Client: This site on Trichoderma aspartate racemase mixes greasy helix faces, a strand edge needing hydrogen-bond partners, and polar loops. How does one minibinder satisfy all three?

The target sequence: MNFERSAHFVTNNLWDEGGEYLHGKALSLERAGADFIICVSNTWHRVSEAFKKDVKIPLYHIVDPTAKAILGLKVQTVALLGTKATMSSGYLPKEFGSRFGITIVVPTGEEQTYIDDVIFNELAKSQFTDESRHGYLNIVDKLVSRGAQGVILGCTEIPLLIEQKDRPSIPLFNTLELHARGAAEMALAG

The starting binder: MSKKRKKLAEKYAEKILKVHEEARQDYVDNGNKDSKYFDIKKIEFPTDKGKHVRVVVLIHIFI

The predicted pose of the binder on its target:
């Protein structure tokens, strides 16, 4: 799903419509002979049950490779950064908790608004400023002070703004990279 | 996982990441607007067992 369509559905709370759109695409990929599906959007996983309905090939869920990396470092509590829709929905916190025993900490409402505004107004347009990088890192530091042992980069563009070298002692979990690696390994295994 | 299979997995992961980066760059090059080029991408990987595996990426530039 391209950005303008995704942004339209997210901004207008059209989750059922986005789910139906993605469902039609999943069926088309199955008909084209795909062996499995990945969705690189953390935000759109909240409708993953709807978009995989009656699809015979599996979805490789973004939580699976991300949770493996978190548990591999023996970390139990991590922060989640993403769009406001991702951080506020409760979907990913529930998936990490119920399936893997991982506790998710989300930013405050004001911090979520700041993060979301930077995504849609700057990162989406390939604008990466020192001001926004420092703003994100300040929120990361606050999340660590609140008990986070690492941070999920739950938007594909956040790794273009903040990098592991910016906070060497705080694990950053790049979901896009972890998902791509897990998918490649799955493809070779089966 | 063998060293050979691990290197192949890394190569294929890089291919997935490149497809996503190309979609992101196309959006920027199109004046921060979508094109039909990156609605859905089918990616095929030859395996070391002679089996072709198809991985499908639903490309979202942001979110």
């Amino acid at each position: 799903m391209n950005f303008e369509r995704s942004a339209h559905f997210v901004t207008n709370n059209l989750w059922d419509e986005g789910g139906e759109y993605l469902h039609g695409k999943a069926l088309s990929l199955e008909r084209a002979g795909a062996d499995f599906i990945i969705c690189v959007s953390n935000t759109w996983h909240r409708v993953s049950e709807a978009f995989k309905k009656d699809v015979k090939i599996p979805l490789y869920h973004i939580v699976d490779p991300t949770a493996k990396a978190i548990l591999g470092l023996k970390v139990q509590t991590v922060a989640l950064l993403g769009t406001k829709a991702t951080m506020s929905s409760g979907y990913l916190p529930k998936e990490f908790g119920s399936r893997f025993g991982i506790t998710i900490v989300v930013p405050t409402g004001e911090e979520q608004t700041y993060i979301d505004d930077v995504i849609f107004n700057e990162l989406a347009k390939s604008q990466f400023t020192d001001e926004s990088r420092h703003g994100y890192l300040n929120i990361v530091d606050k999340l660590v002070s609140r008990g986070a042992q690492g941070v999920i980069l739950g938007c594909t563009e956040i790794p273009l703004l903040i990098e592991q070298k910016d906070r060497p002692s705080i694990p950053l979990f790049n979901t896009l990279e972890l998902h791509a690696r897990g998918a490649a390994e799955m493809a070779l295994a089966g | 996982m063998s060293k050979k299979r691990k290197k192949l997995a890394e190569k294929y992961a890089e291919k997935i990441l490149k497809v996503h980066e190309e979609a992101r760059q196309d959006y920027v090059d199109n004046g921060n607007k979508d094109s039909k080029y990156f609605d859905i991408k089918k990616i095929e990987f030859p395996t070391d067992k002679g089996k072709h595996v198809r991985v499908v990426v639903l490309i979202h530039i942001f979110i």

Consultant: Every structure and outcome here is a computed prediction, not a laboratory measurement. The binder's helix lies against target Leu176, Ala180 and Leu188, and its second strand pairs with target Phe36 and Ile38. Its tail reaches target Phe3 and Phe120. Each step is compared with the parent sequence, the best binder so far.

Client: What does p.Asp34Glu do in the loop after the binder's helix?

Consultant: It is predicted to be tolerated, without improving on the parent sequence. Asp34 hydrogen-bonds to the target backbone from Phe3 to Arg5, close to the like-charged Glu4. The longer glutamate instead bonds to target Asn2 and forms a salt bridge with Arg5, apparently an even trade.

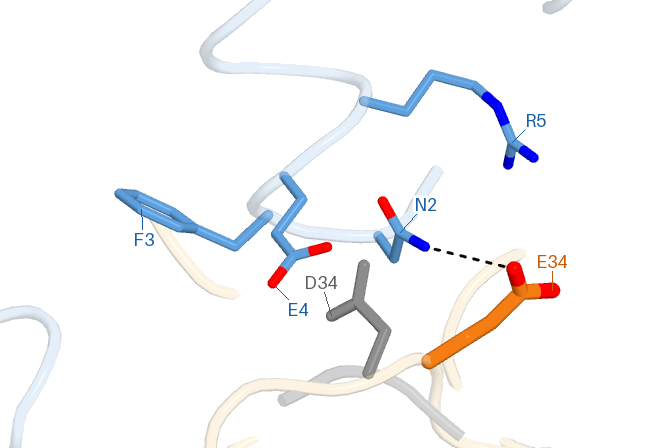
The p.Asp34Glu swap, old side chain gray and new orange, with target Asn2, Phe3, Glu4 and Arg5 in blue. Throughout, dashed lines are the polar contacts of just the one model drawn; the text follows the consensus of the predictions, so the two can differ.

Client: And p.Pro46Val, in the binder's first strand?

Consultant: This is expected to be a stronger binder, and it becomes the parent sequence. Both residues only graze target Leu188, so direct contact doesn't explain it. Valine suits a strand and restores a backbone NH, which may help position other residues. Binder Phe45 now meets target Ala184, and binder His20 gains a hydrogen bond to target Thr156.

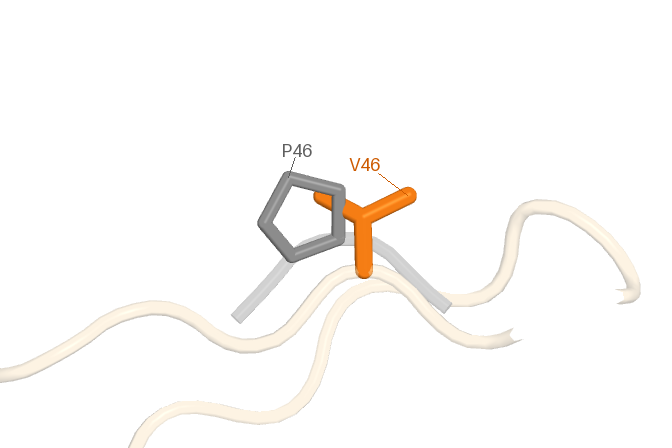
The p.Pro46Val swap, with no target residue near enough to draw.

Client: What about p.Lys51Tyr, in the second strand?

Consultant: The swap is predicted to be damaging, so lysine stays. Lys51 hydrogen-bonds to the backbone of Gly190, the target's last residue, whereas tyrosine finds no lasting partner. A flexible, positively charged side chain probably suits that chain end better than a ring.

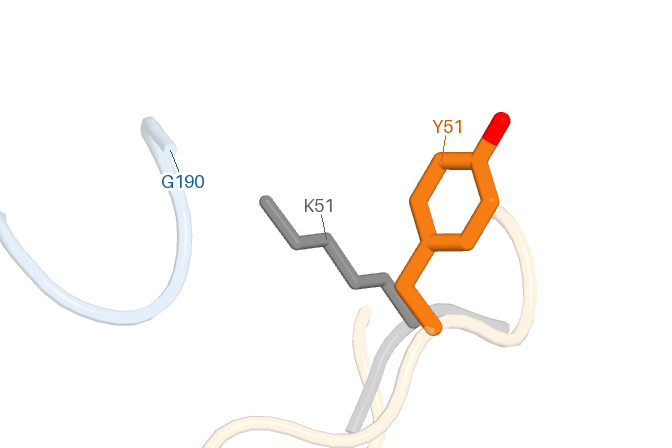
The p.Lys51Tyr swap beside target Gly190.

Client: How does p.Tyr37Phe fare in the binder's loop?

Consultant: It is predicted to be neutral and isn't kept. Tyr37 rests against target Phe3, while phenylalanine, lacking the hydroxyl, lies against target Tyr21. One aromatic contact seems to replace another.

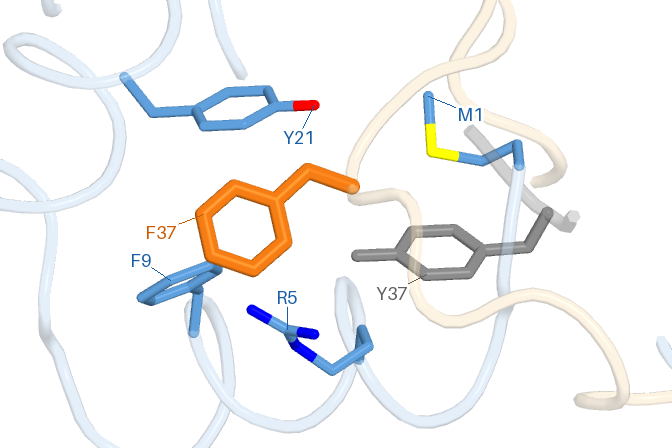
The p.Tyr37Phe swap, old binder overlaid on the new pose, with target Met1, Arg5, Phe9 and Tyr21.

Client: And a charge there, with p.Tyr37Glu?

Consultant: Expected binding is about the same, so the parent sequence stands. A salt bridge to target Arg5 may compensate for the lost ring contact with target Phe3.

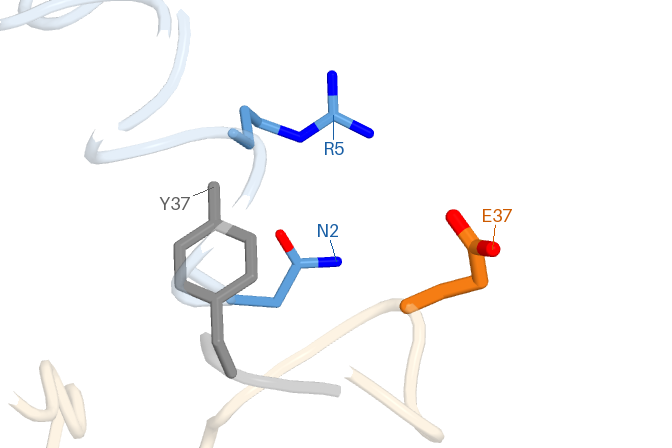
The p.Tyr37Glu swap, old binder overlaid on the new pose, with target Asn2 and Arg5.

Client: What about an aliphatic side chain, p.Tyr37Leu?

Consultant: That too is predicted to be tolerated, and tyrosine remains. Leucine touches target Ala7 instead of Phe3. Each variant finds a different partner, suggesting an adaptable loop position.

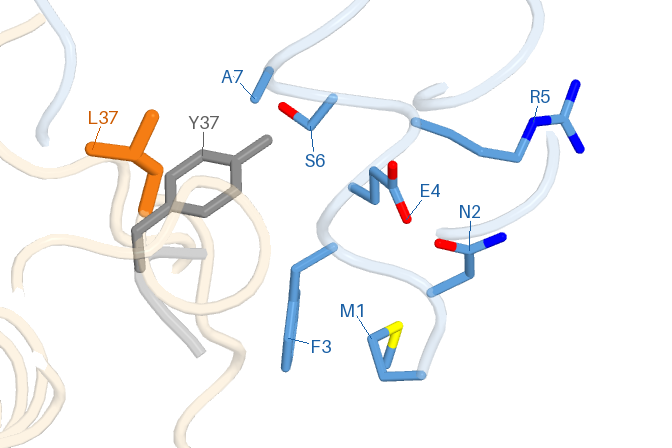
The p.Tyr37Leu swap with target residues Met1 through Ala7.

Client: What happens with p.Tyr12Val, in the binder's helix?

Consultant: A weaker binder is expected, and the swap is dropped. Valine sits against target Ala184, which tyrosine only brushes. However, binder Phe45 shifts from target Ala184 to Leu188, and binder Val53 loses target Phe36 and Ala187. The large ring may support the surrounding packing, and valine is also a poor helix former.

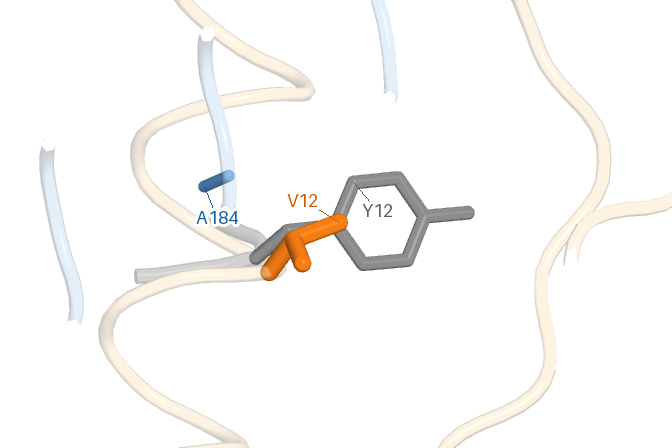
The p.Tyr12Val swap beside target Ala184.

Client: Further along that helix, how about p.Val28Leu?

Consultant: Predicted binding hardly moves, so valine stays. Val28 contacts target Ser126, and the longer leucine also reaches target Lys125. Extra hydrocarbon against this polar loop seems to be worth little.

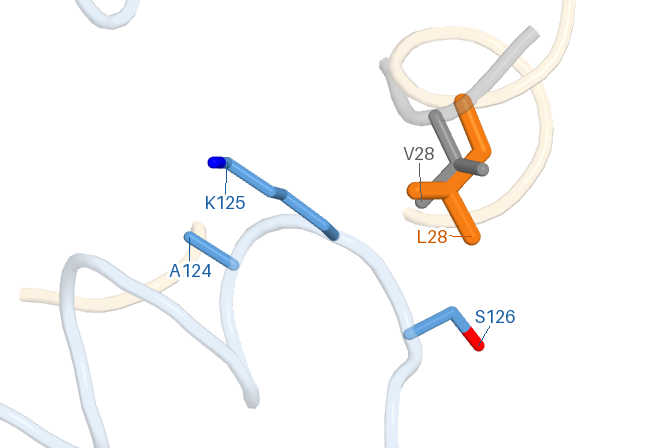
The p.Val28Leu swap with target Ala124, Lys125 and Ser126.

Client: And the more polar p.Val28His?

Consultant: This step is predicted to be tolerated but isn't carried forward. Histidine keeps the contact with target Ser126 and adds a hydrogen bond to it, which may only repay the cost of displacing water.

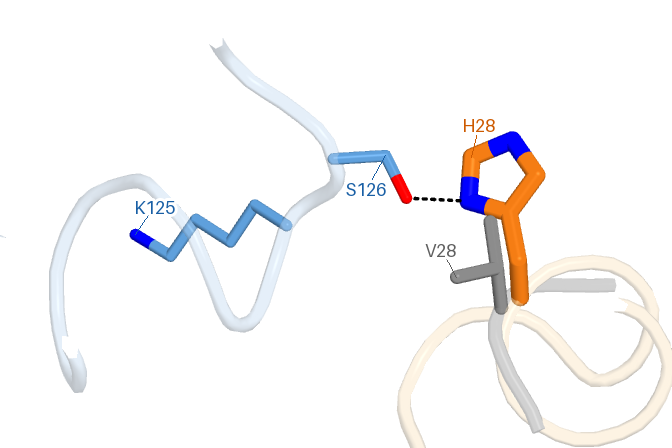
The p.Val28His swap with target Lys125 and Ser126.

Client: What does p.Val57Ile do in the second strand?

Consultant: The binder is expected to be neither stronger nor weaker, leaving the parent sequence unchanged. Both side chains are branched, suit a strand and lean on target Ile38, so the extra carbon appears to add little.

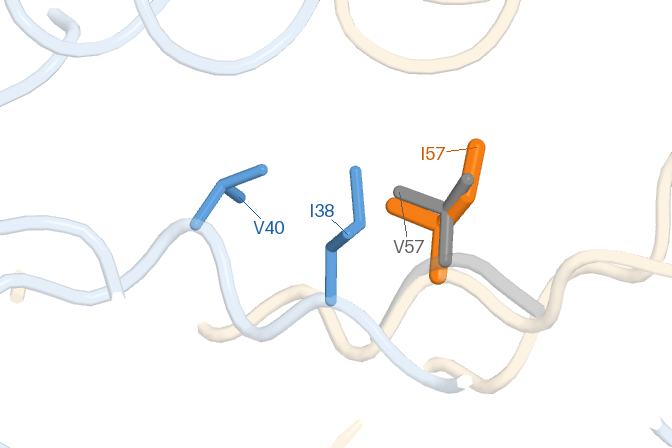
The p.Val57Ile swap with target Ile38 and Val40.

Client: And next door, p.Val56Gly?

Consultant: The swap is predicted to be advantageous and joins Val46 in the parent sequence. Glycine gives up valine's contact with target Leu29 but keeps the backbone hydrogen bonds to target Phe36 and Ile38. Elsewhere, binder His20 gains a hydrogen bond to target Glu157, and binder Tyr27 one to the backbone of target Ala124, while binder Arg24 and Val28 lose target Ser126. Glycine usually destabilizes strands, but removing bulk here may let the binder settle differently. The local contacts alone don't explain the gain.

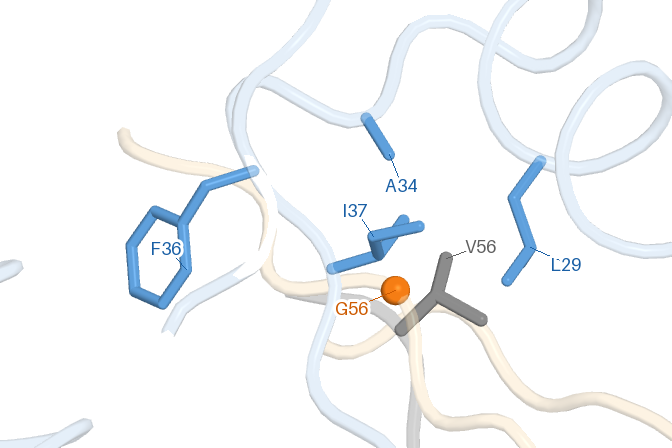
The p.Val56Gly swap with target Leu29, Ala34, Phe36 and Ile37.

Client: Back in the binder's loop, what about p.Asp34Ser?

Consultant: No real change is predicted, and aspartate is retained. Serine still bonds to the backbone of target Phe3 and replaces the charge repulsion with target Glu4 by a hydrogen bond. Aspartate, glutamate and serine all find polar partners here, which may be why they fare alike.

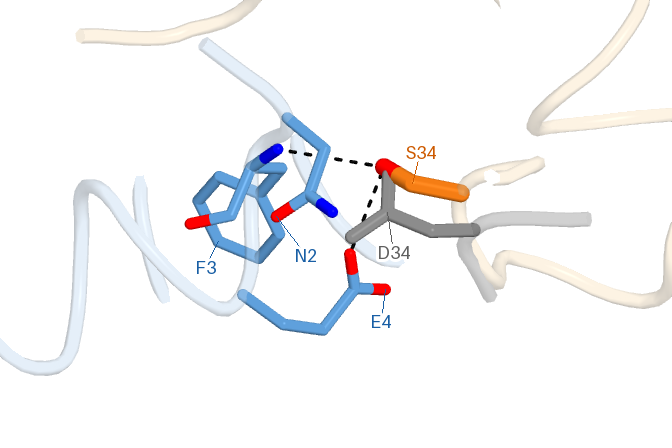
The p.Asp34Ser swap with target Asn2, Phe3 and Glu4.

Client: How does p.Ile63Phe fare at the binder's tip?

Consultant: It is expected to be a weaker binder, so isoleucine stays. Ile63 nestles among target Phe3, Ser6, Ala7, Thr43 and Phe120. Phenylalanine keeps those and adds target Val10, Thr83 and further backbone bonds. Yet binder Tyr27 loses target Ala124, and binder Asn32 loses its bond to the backbone of target Lys125. The larger ring may fit only by disturbing the grip on that loop.

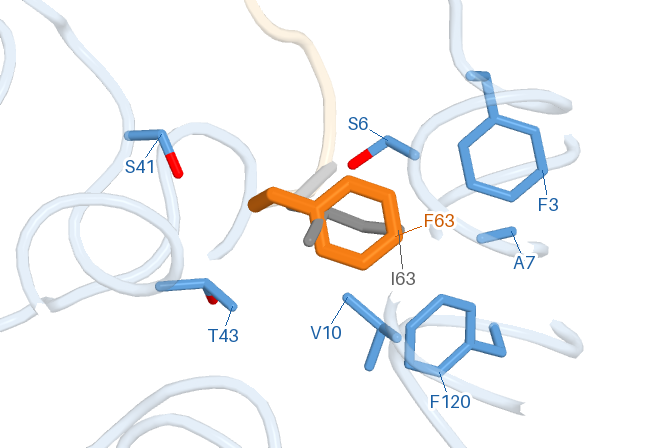
The p.Ile63Phe swap with target Phe3, Ser6, Ala7, Val10, Ser41, Thr43 and Phe120.

Client: What about reversing a charge in the second strand, p.Arg54Glu?

Consultant: The reversal is predicted to be tolerated, though it isn't adopted. The salt bridge to target Asp35 disappears, but the backbone bonds to that residue survive, as does contact with target Gly33 and Ala34. The backbone probably matters more here than the charge.

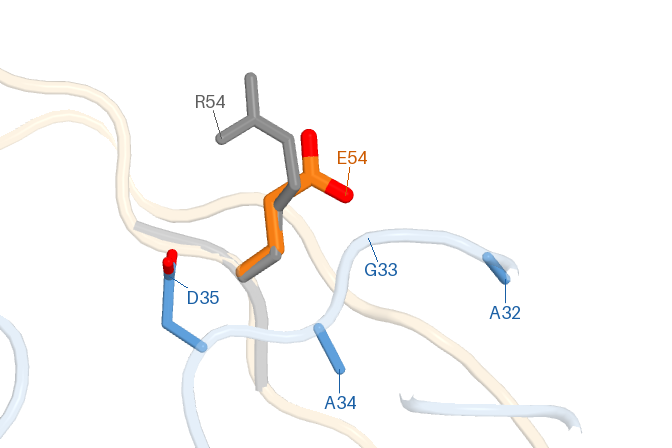
The p.Arg54Glu swap with target Ala32, Gly33, Ala34 and Asp35.

Client: And p.Tyr27Phe, in the binder's helix?

Consultant: Binding is expected to stay about level, and tyrosine is kept. Phenylalanine still meets target Phe3 but loses both the contact and the hydrogen bond with target Ala124. That bond therefore seems dispensable, and is unlikely by itself to explain the outcomes at binder positions 56 and 63.

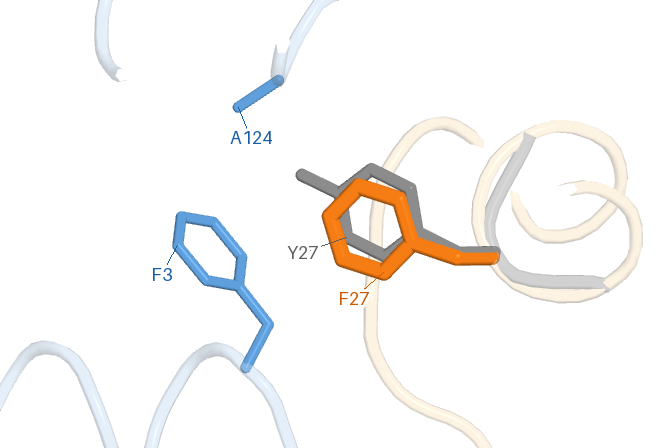
The p.Tyr27Phe swap with target Phe3 and Ala124.

Client: Which design comes out best overall?

Consultant: The one carrying p.Pro46Val and p.Val56Gly. It is expected to be a far stronger binder than the starting design, and its interface is modelled with confidence.

Its sequence: MSKKRKKLAEKYAEKILKVHEEARQDYVDNGNKDSKYFDIKKIEFVTDKGKHVRVGVLIHIFI

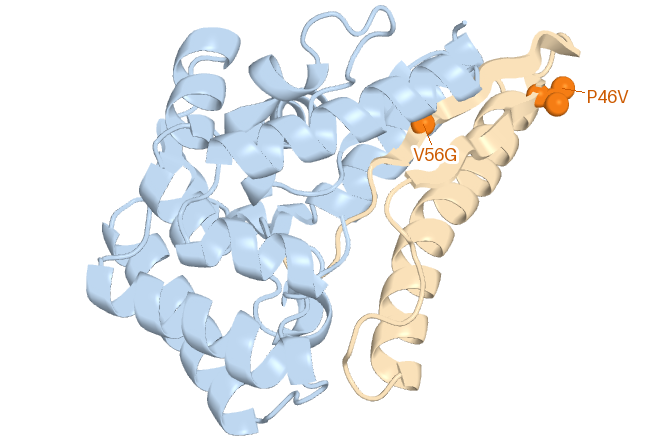
The final complex, target pale blue and binder pale orange, with orange spheres marking p.Pro46Val and p.Val56Gly.

Client: So what does this target want from a binder?

Consultant: The predictions favor backbone pairing from binder positions 54, 56 and 58 to target Asp35, Phe36 and Ile38. They prefer glycine to valine at binder position 56, accept valine or isoleucine at 57, and prefer valine to proline at 46.

The modelled interface also rests on hydrophobic binder residues: Ile16 and Leu17 against target Ala180, Leu58 against target Leu29, and Ile61, Phe62 and Ile63 around target Phe3. Binder His20 supplies hydrogen bonds to target Thr156 and Glu157. Of these, only position 63 is tested by a swap.

Binder positions 27, 28, 34, 37 and 54 accept the alternatives tried, with no predicted gain. The predictions argue against trading binder Tyr12 for valine, Lys51 for tyrosine or Ile63 for phenylalanine. They favor the fit of the whole interface over extra contacts at any one residue.